How does a nanobody cover a patch of aromatic rings while also satisfying the charges and backbone groups around it? That is the problem posed by this site on an XkdX family protein from Bacillus. Every structure and binding effect described here is predicted by computation, and none is measured.

The target sequence: MKKLNFWVYALFYKWASTEMVKQAMGYNDCSAEDLAEGVAAHYITPEEFQEITGETYENYKNVMS

The starting nanobody: QVQLVESGGGLVQAGGSLRLSCAASGFTAPPANAWWYRQAPGKEREWVAAIMAVIGLTWYADSVKGRFTISRDNAKNTVYLQMNSLKPEDTAVYYCNVLAKDSSGRVRLYWGQGTQVTVSA

A model of the two together, with the target as the first chain:
């Protein structure tokens, strides 16, 4: 079982808000790739991904190879 | 009312060890979700280590993995950072951060004033 980023678990357990995760991304404490791993693992919804990153999960997946 | 106080910093020779403490007061329960970051003059802040004690997970930056250990003592309301095999590049002010709910139930970020760690060659 892969360990996800701290902020992915914080979102899942409701120990942080999406606004806090946006702030963490500004400090490079969390990346869009970390969040995408969270979506794939079903800890984050695609809607949360879009709220945080500004990009839909589907578009992010299609751009990344 | 709510306060985080870092301590345990100091001057140490390369290869030495220090244990940093992050003591919480005014919280109704020990902080379960905490992390350390550090910042040296002229450098960007660097995330170091984090703990989510309720789910039993810890995280470490690659630069400190295998040398630093984060832990929590529920009885003392304290989070620790054990730093071993210290290097001059570990010199920085170390800050403790916690996530906790305020009286309205909103999640807030709290941090302390920092503790200086200086590692001489």
């Amino acid at each position: 079982m892969k360990k996800l980023n701290f902020w992915v678990y914080a979102l899942f357990y409701k120990w942080a808000s999406t606004e806090m995760v946006k702030q963490a991304m500004g400090y490079n404490d969390c990346s869009a790739e970390d969040l995408a791993e969270g979506v794939a693992a079903h800890y984050i919804t695609p809607e949360e991904f879009q709220e945080i990153t500004g990009e839909t999960y589907e578009n992010y997946k299609n751009v990344m190879s | 009312q709510v306060q985080l106080v870092e301590s345990g910093g100091g001057l140490v020779q390369a290869g030495g060890s220090l244990r940093l403490s992050c003591a919480a007061s005014g919280f109704t329960a020990p902080p379960a979700n905490a992390w350390w970051y550090r910042q040296a003059p002229g450098k960007e802040r660097e995330w170091v280590a984090a703990i989510m004690a309720v789910i039993g997970l810890t995280w470490y930056a690659d630069s400190v993995k295998g040398r630093f250990t984060i832990s929590r003592d529920n009885a003392k309301n304290t989070v620790y950072l054990q730093m071993n095999s210290l290097k001059p590049e570990d010199t920085a002010v170390y800050y403790c951060n916690v996530l906790a709910k305020d009286s309205s139930g909103r999640v807030r970020l709290y941090w302390g004033q920092g503790t200086q760690v200086t590692v001489s060659a």

Numbering runs sequentially along each chain, without an antibody scheme. The target's helices present Phe6, Trp7, Tyr9, Tyr13 and Met20, while its loops supply Lys3, Lys14, Trp15 and Asp29. The binder meets them with its framework and its three binding loops, CDR1, CDR2 and CDR3. Each trial edits the running best, initially the starting design, and is judged against it.

## Trial 1: Arg108

Is the variant with proline in place of Arg108 a poorer binder than the running best? Yes, it is predicted to be far poorer, and the edit is dropped. This CDR3 arginine only grazes the target's Met20, yet the variant cannot be placed reliably. Proline restricts the backbone and removes its amide hydrogen, which may distort the loop.

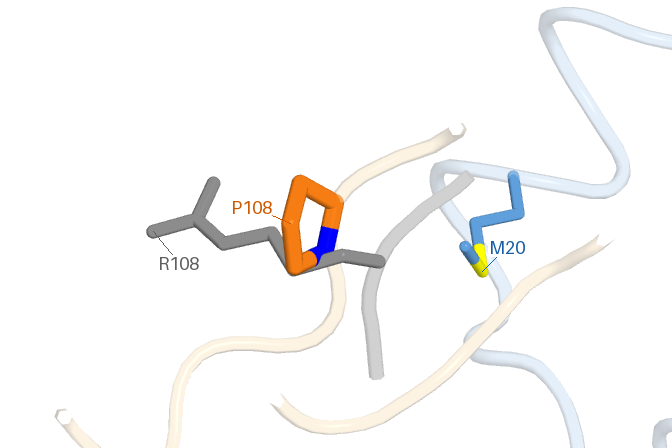
Proline (orange) in place of binder Arg108 (gray), overlaid on the earlier pose, with target Met20 (blue). The close-ups each come from a single predicted structure, whose polar contacts are dashed; the text follows the consensus of the predictions, so the two can differ.

## Trial 2: Leu109

Which direction does predicted binding move with phenylalanine in place of Leu109? Downward, so leucine stays. In CDR3, it makes only glancing contact with the target's Met20, and the variant has no dependable binding geometry. Both side chains are hydrophobic, so the ring's size or flat shape may be the difficulty.

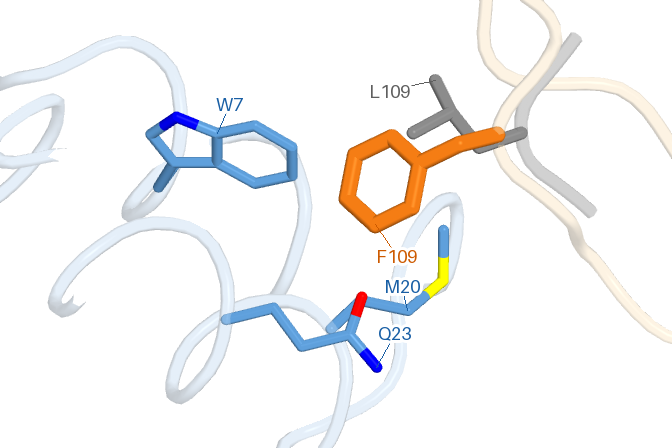
Phenylalanine in place of binder Leu109, with target Trp7, Met20 and Gln23.

## Trial 3: Leu99

True or false: valine in place of Leu99 would cost the nanobody some binding? True, the predicted loss is large, and leucine is kept. This CDR3 residue rests against the target's Phe6, Trp7 and Met20. The variant's placement is uncertain, but valine is a carbon shorter and plausibly cannot reach across that hydrophobic cluster.

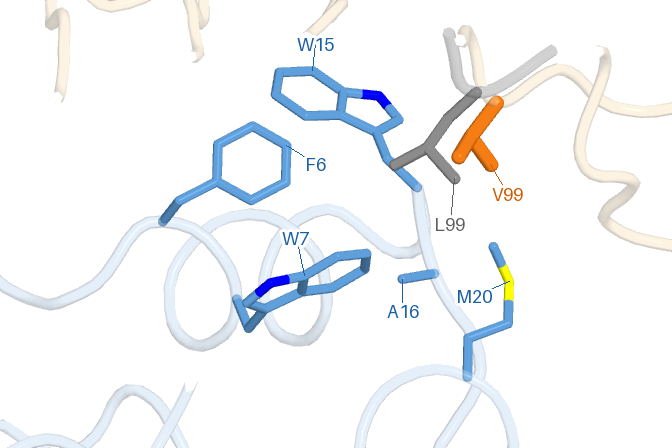
Valine in place of binder Leu99, with target Phe6, Trp7, Trp15, Ala16 and Met20.

## Trial 4: Ala50

Is valine in place of Ala50 harmful or helpful to the modelled complex? Very harmful, so alanine remains. Its methyl group, in CDR2, lies against the target's Phe6, whereas valine yields no trustworthy arrangement. The likely inference is that the ring leaves no room for two more carbons.

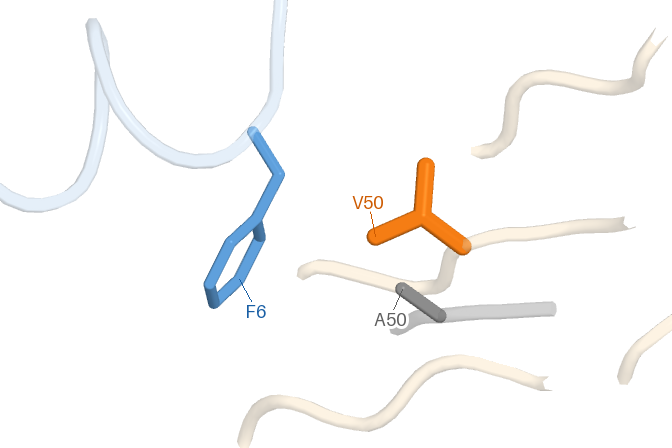
Valine in place of binder Ala50, with target Phe6.

## Trial 5: Val107

Does proline in place of Val107 make a poorer binder? No, it is predicted to make a better one, which becomes the running best. Valine, in CDR3, touches the target's Trp15 and Met20; proline keeps Trp15 and trades Met20 for Ala16. Proline often sits well against aromatic rings, and here it may fit the target's loop more closely.

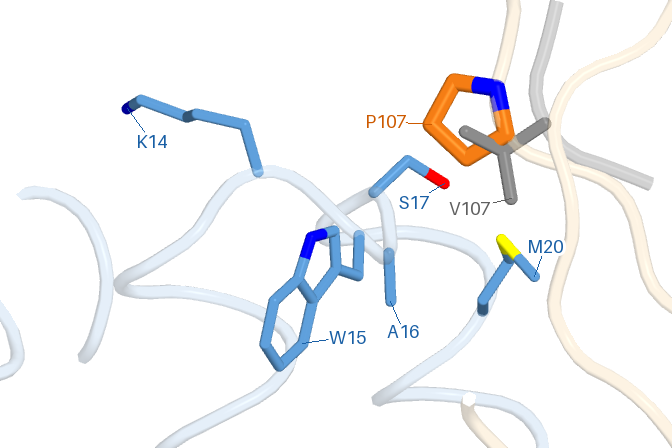
Proline in place of binder Val107, with target Lys14, Trp15, Ala16, Ser17 and Met20.

## Trial 6: Ile55

Which way does computed binding move with leucine in place of Ile55? It stays about flat, and isoleucine is retained. Either isomer at this CDR2 position contacts the target's Tyr9, Tyr13 and Trp15, suggesting that these rings are fairly indifferent to where the side chain branches.

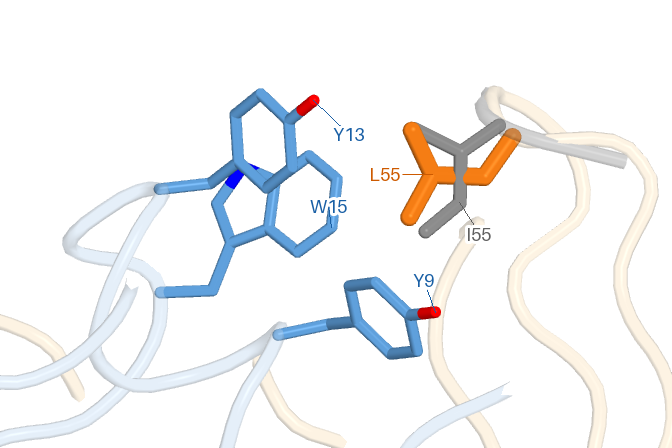
Leucine in place of binder Ile55, with target Tyr9, Tyr13 and Trp15.

## Trial 7: Val54

True or false: isoleucine in place of Val54 would weaken binding? False, predicted binding is roughly unchanged, and the running best keeps valine. Both residues lean on the target's Trp15 from CDR2. The added carbon finds no new partner, which may be why it earns nothing.

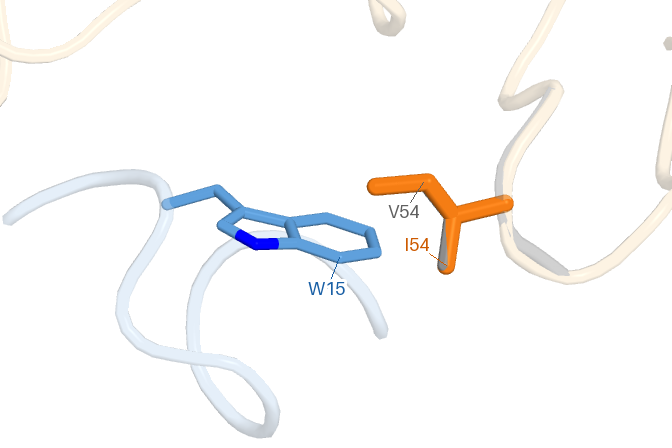
Isoleucine in place of binder Val54, with target Trp15.

## Trial 8: Pro107

Does serine in place of Pro107 harm or help the complex? Neither, the prediction is roughly neutral, so proline stays. Where proline lies against the target's Trp15 and Ala16, serine hydrogen bonds to the Trp15 backbone and touches Met20.

Nearby, the binder's Leu99 gains the target's Trp15 and Ala16 but loses Trp7, and the binder's Lys101 gains a hydrogen bond to the backbone of target Lys14. These exchanges appear to balance, so a rigid ring is evidently only one way to suit this position.

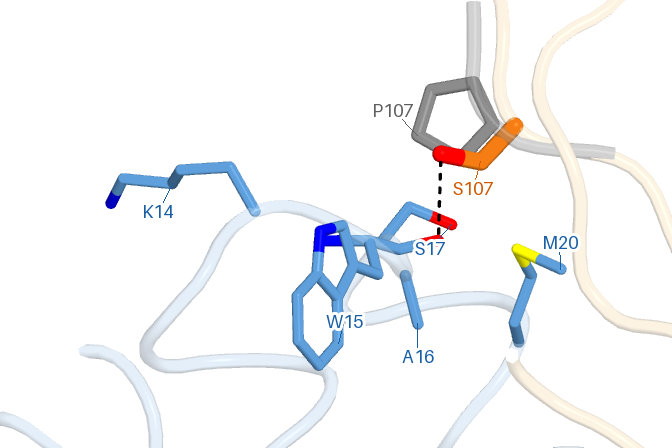
Serine in place of binder Pro107, with target Lys14, Trp15, Ala16, Ser17 and Met20.

## Trial 9: Lys101

Is the nanobody a poorer binder with arginine in place of Lys101? Yes, a far poorer one by prediction, and the edit is discarded. The CDR3 lysine only brushes the target's Lys14, and the variant has no reliable placement. Charge is conserved, so perhaps the bulkier positive group is harder to accommodate beside a target lysine; the contacts alone do not explain the loss.

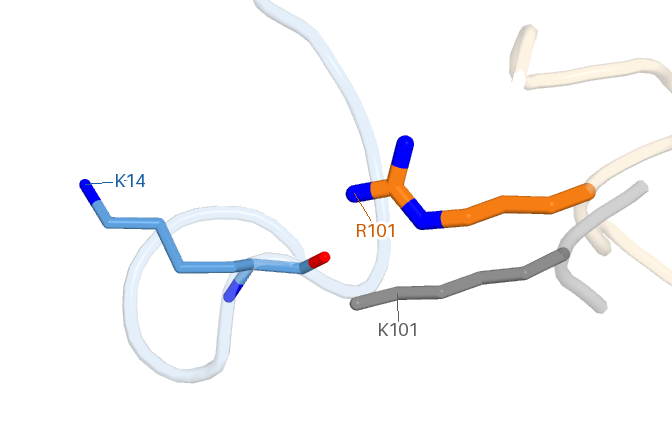
Arginine in place of binder Lys101, overlaid on the earlier pose, with target Lys14.

## Trial 10: Met52

Where does isoleucine in place of Met52 take predicted binding? Upward, and the edit joins Pro107 in the running best. Methionine, in CDR2, touches the target's Phe6, Tyr9, Ala10 and Trp15. Isoleucine gives up Ala10 but keeps the aromatic rings.

Meanwhile, the binder's Ala32 and Leu99 reach target Trp15, and the binder's Asn33 reaches target Phe6. A shorter, stiffer side chain may let its neighbours settle closer.

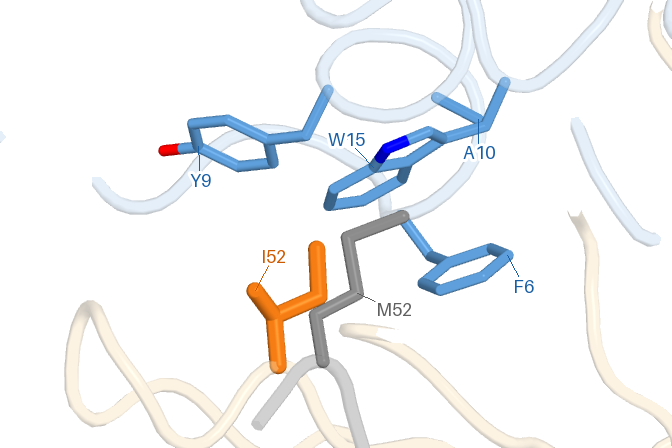
Isoleucine in place of binder Met52, with target Phe6, Tyr9, Ala10 and Trp15.

## Trial 11: Thr58

True or false: tryptophan in place of Thr58 would sacrifice some binding? True, computed binding falls sharply, and threonine stays. This CDR2 residue hydrogen bonds through its backbone to the target's Lys3. Tryptophan has the same backbone groups, yet no convincing complex emerges, so its bulk may disturb how that stretch of chain sits.

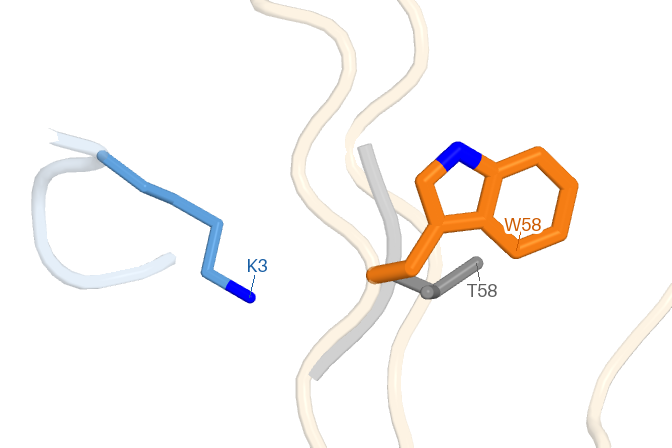
Tryptophan in place of binder Thr58, overlaid on the earlier pose, with target Lys3.

## Trial 12: Asn33

Is glycine in place of Asn33 harmful or helpful? Harmful to predicted binding, so it is not carried forward. Asparagine, in CDR1, contacts the target's Phe6 and Trp15, while glycine scarcely reaches Phe6. The binder's Val54 picks up target Trp15, but its Ile52 loses target Tyr9 and its Leu99 loses Trp15. Removing the side chain seems to loosen the surrounding packing.

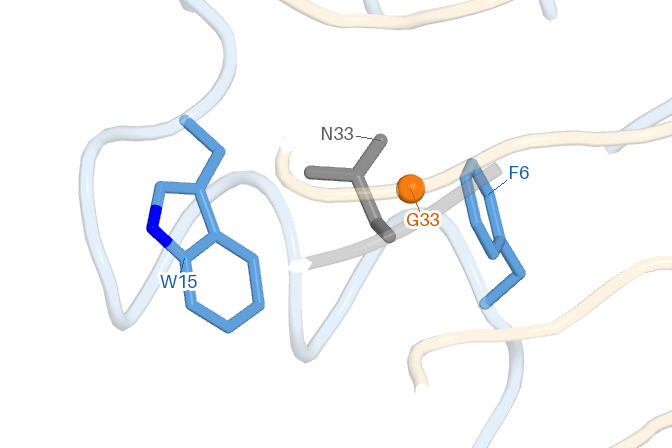
Glycine in place of binder Asn33, with target Phe6 and Trp15.

## Trial 13: Ile52

Does leucine in place of Ile52 give a poorer binder than the running best? Yes, it is modelled as poorer, and isoleucine remains. Leucine preserves the contacts with the target's Tyr9 and Trp15 but lets go of Phe6. Unlike at binder position 55, branching matters here, probably because it decides which rings the side chain can bridge.

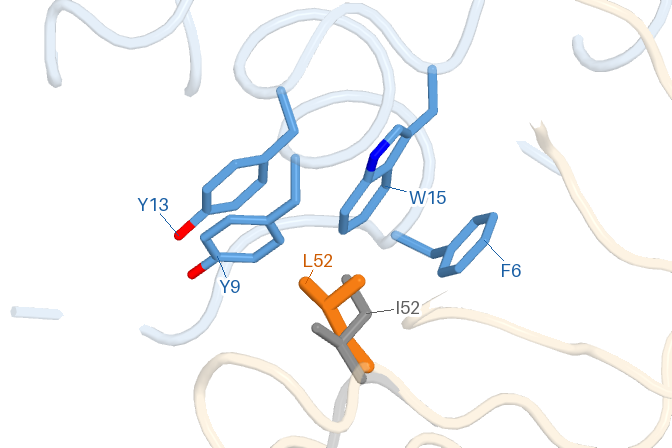
Leucine in place of binder Ile52, with target Phe6, Tyr9, Tyr13 and Trp15.

## Trial 14: Lys101

In which direction is binding expected to move with glutamine in place of Lys101? Upward, making this variant the running best. Lysine by now lies against the target's Lys14; glutamine instead hydrogen bonds to that residue's backbone, and the binder's Pro107 gains contact with target Ser17. A neutral amide plausibly relieves repulsion between like charges, which arginine could not do.

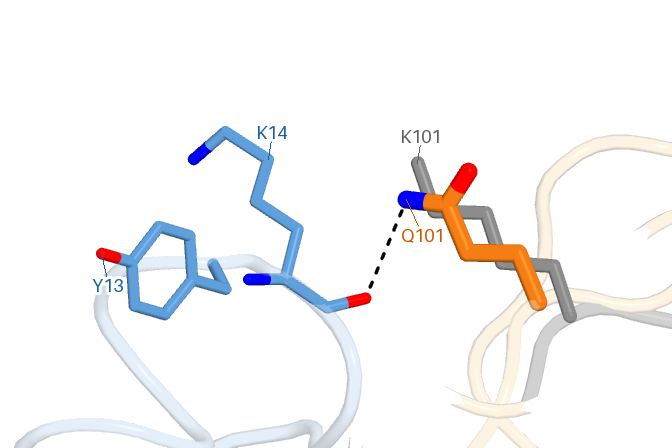
Glutamine in place of binder Lys101, with target Tyr13 and Lys14.

## Trial 15: Leu109

True or false: glutamine in place of Leu109 would cost some binding? True, much of the predicted binding is lost, and leucine is kept. It hardly touches the target's Met20, and the variant cannot be positioned with confidence, so contacts explain little. Since phenylalanine also does worse, an aliphatic group of leucine's size may support the shape of CDR3.

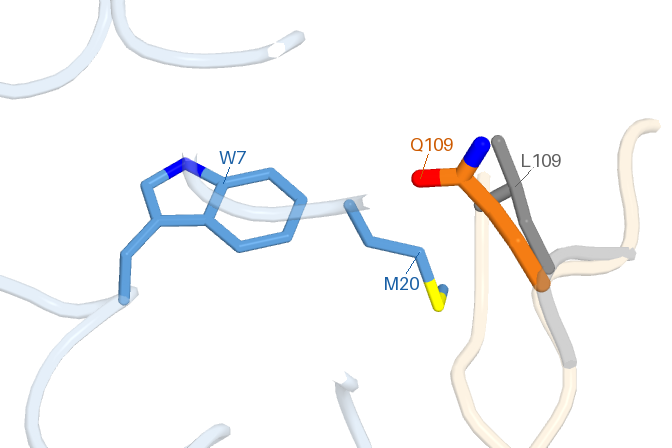
Glutamine in place of binder Leu109, overlaid on the earlier pose, with target Trp7 and Met20.

## Trial 16: Ala32

Does asparagine in place of Ala32 help or harm the modelled complex? It harms it greatly, so alanine stays. This small CDR1 residue sits against the target's Trp15, and its replacement leaves the binding geometry unresolved. A larger, polar group may crowd the ring or be buried without a hydrogen bonding partner.

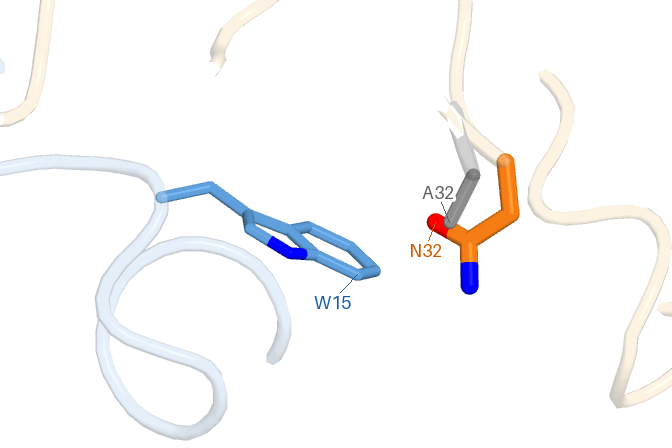
Asparagine in place of binder Ala32, overlaid on the earlier pose, with target Trp15.

## Trial 17: Asn33

Is the variant with isoleucine in place of Asn33 a poorer binder? Yes, it is predicted to be much poorer, and asparagine is retained. Isoleucine keeps the target's Trp15 but exchanges Phe6 for Ala10. The binder's Ile52 and Leu99 also lose Phe6, and its Gln101 loses the hydrogen bond to target Lys14.

New contacts, from binder Val54 to target Trp15 and from binder Leu99 and Pro107 to target Met20, do not compensate. Taken with glycine, this suggests that asparagine's particular shape keeps its neighbours aligned.

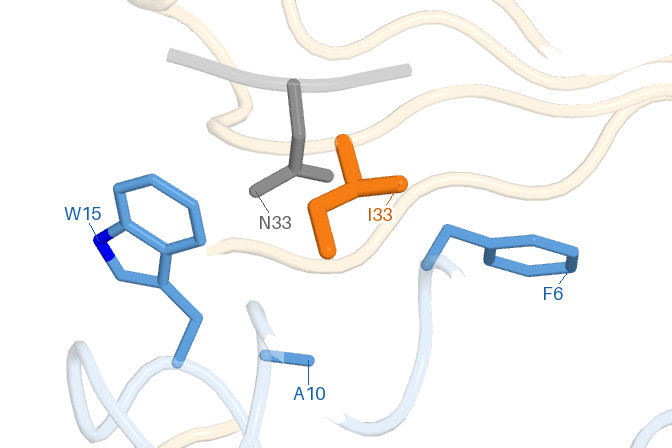
Isoleucine in place of binder Asn33, with target Phe6, Ala10 and Trp15.

## What does this target want?

The best design overall has isoleucine in place of Met52, glutamine in place of Lys101 and proline in place of Val107. It is predicted to bind far better than the start, with a confidently modelled interface.

Its sequence: QVQLVESGGGLVQAGGSLRLSCAASGFTAPPANAWWYRQAPGKEREWVAAIIAVIGLTWYADSVKGRFTISRDNAKNTVYLQMNSLKPEDTAVYYCNVLAQDSSGRPRLYWGQGTQVTVSA

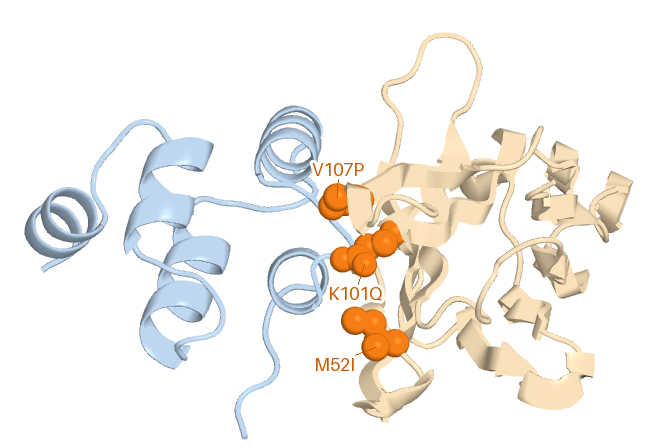
The final complex, with the target pale blue, the binder pale orange, and binder Ile52, Gln101 and Pro107 as orange spheres.

The predictions favor a close fit around the target's Phe6 and Trp15, bridged by the binder's Asn33, Ile52 and Leu99 and flanked by small alanines at 32 and 50. Along the target's loop from Lys14 to Ser17, they favor a neutral hydrogen bonding side chain at binder position 101, and proline or serine at 107. Binder positions 54 and 55 tolerate the similar aliphatic residues tried.

Other contacts persist from the start, though no edit tests them. The binder's Trp35, Trp47 and Trp59 all finish against target Phe6, with Trp35 still on target Trp7, Trp47 on Asp29 and Trp59 bonded to the Leu4 backbone. The binder's Arg45 keeps its salt bridge to target Asp29.

In the binder, the predictions argue against enlarging 32, 50 or 58, shortening 99, leucine at 52, arginine at 101, proline at 108, and the replacements tried for Asn33 and Leu109. Even on this aromatic surface, they favor the fit of a side chain over added hydrophobic bulk.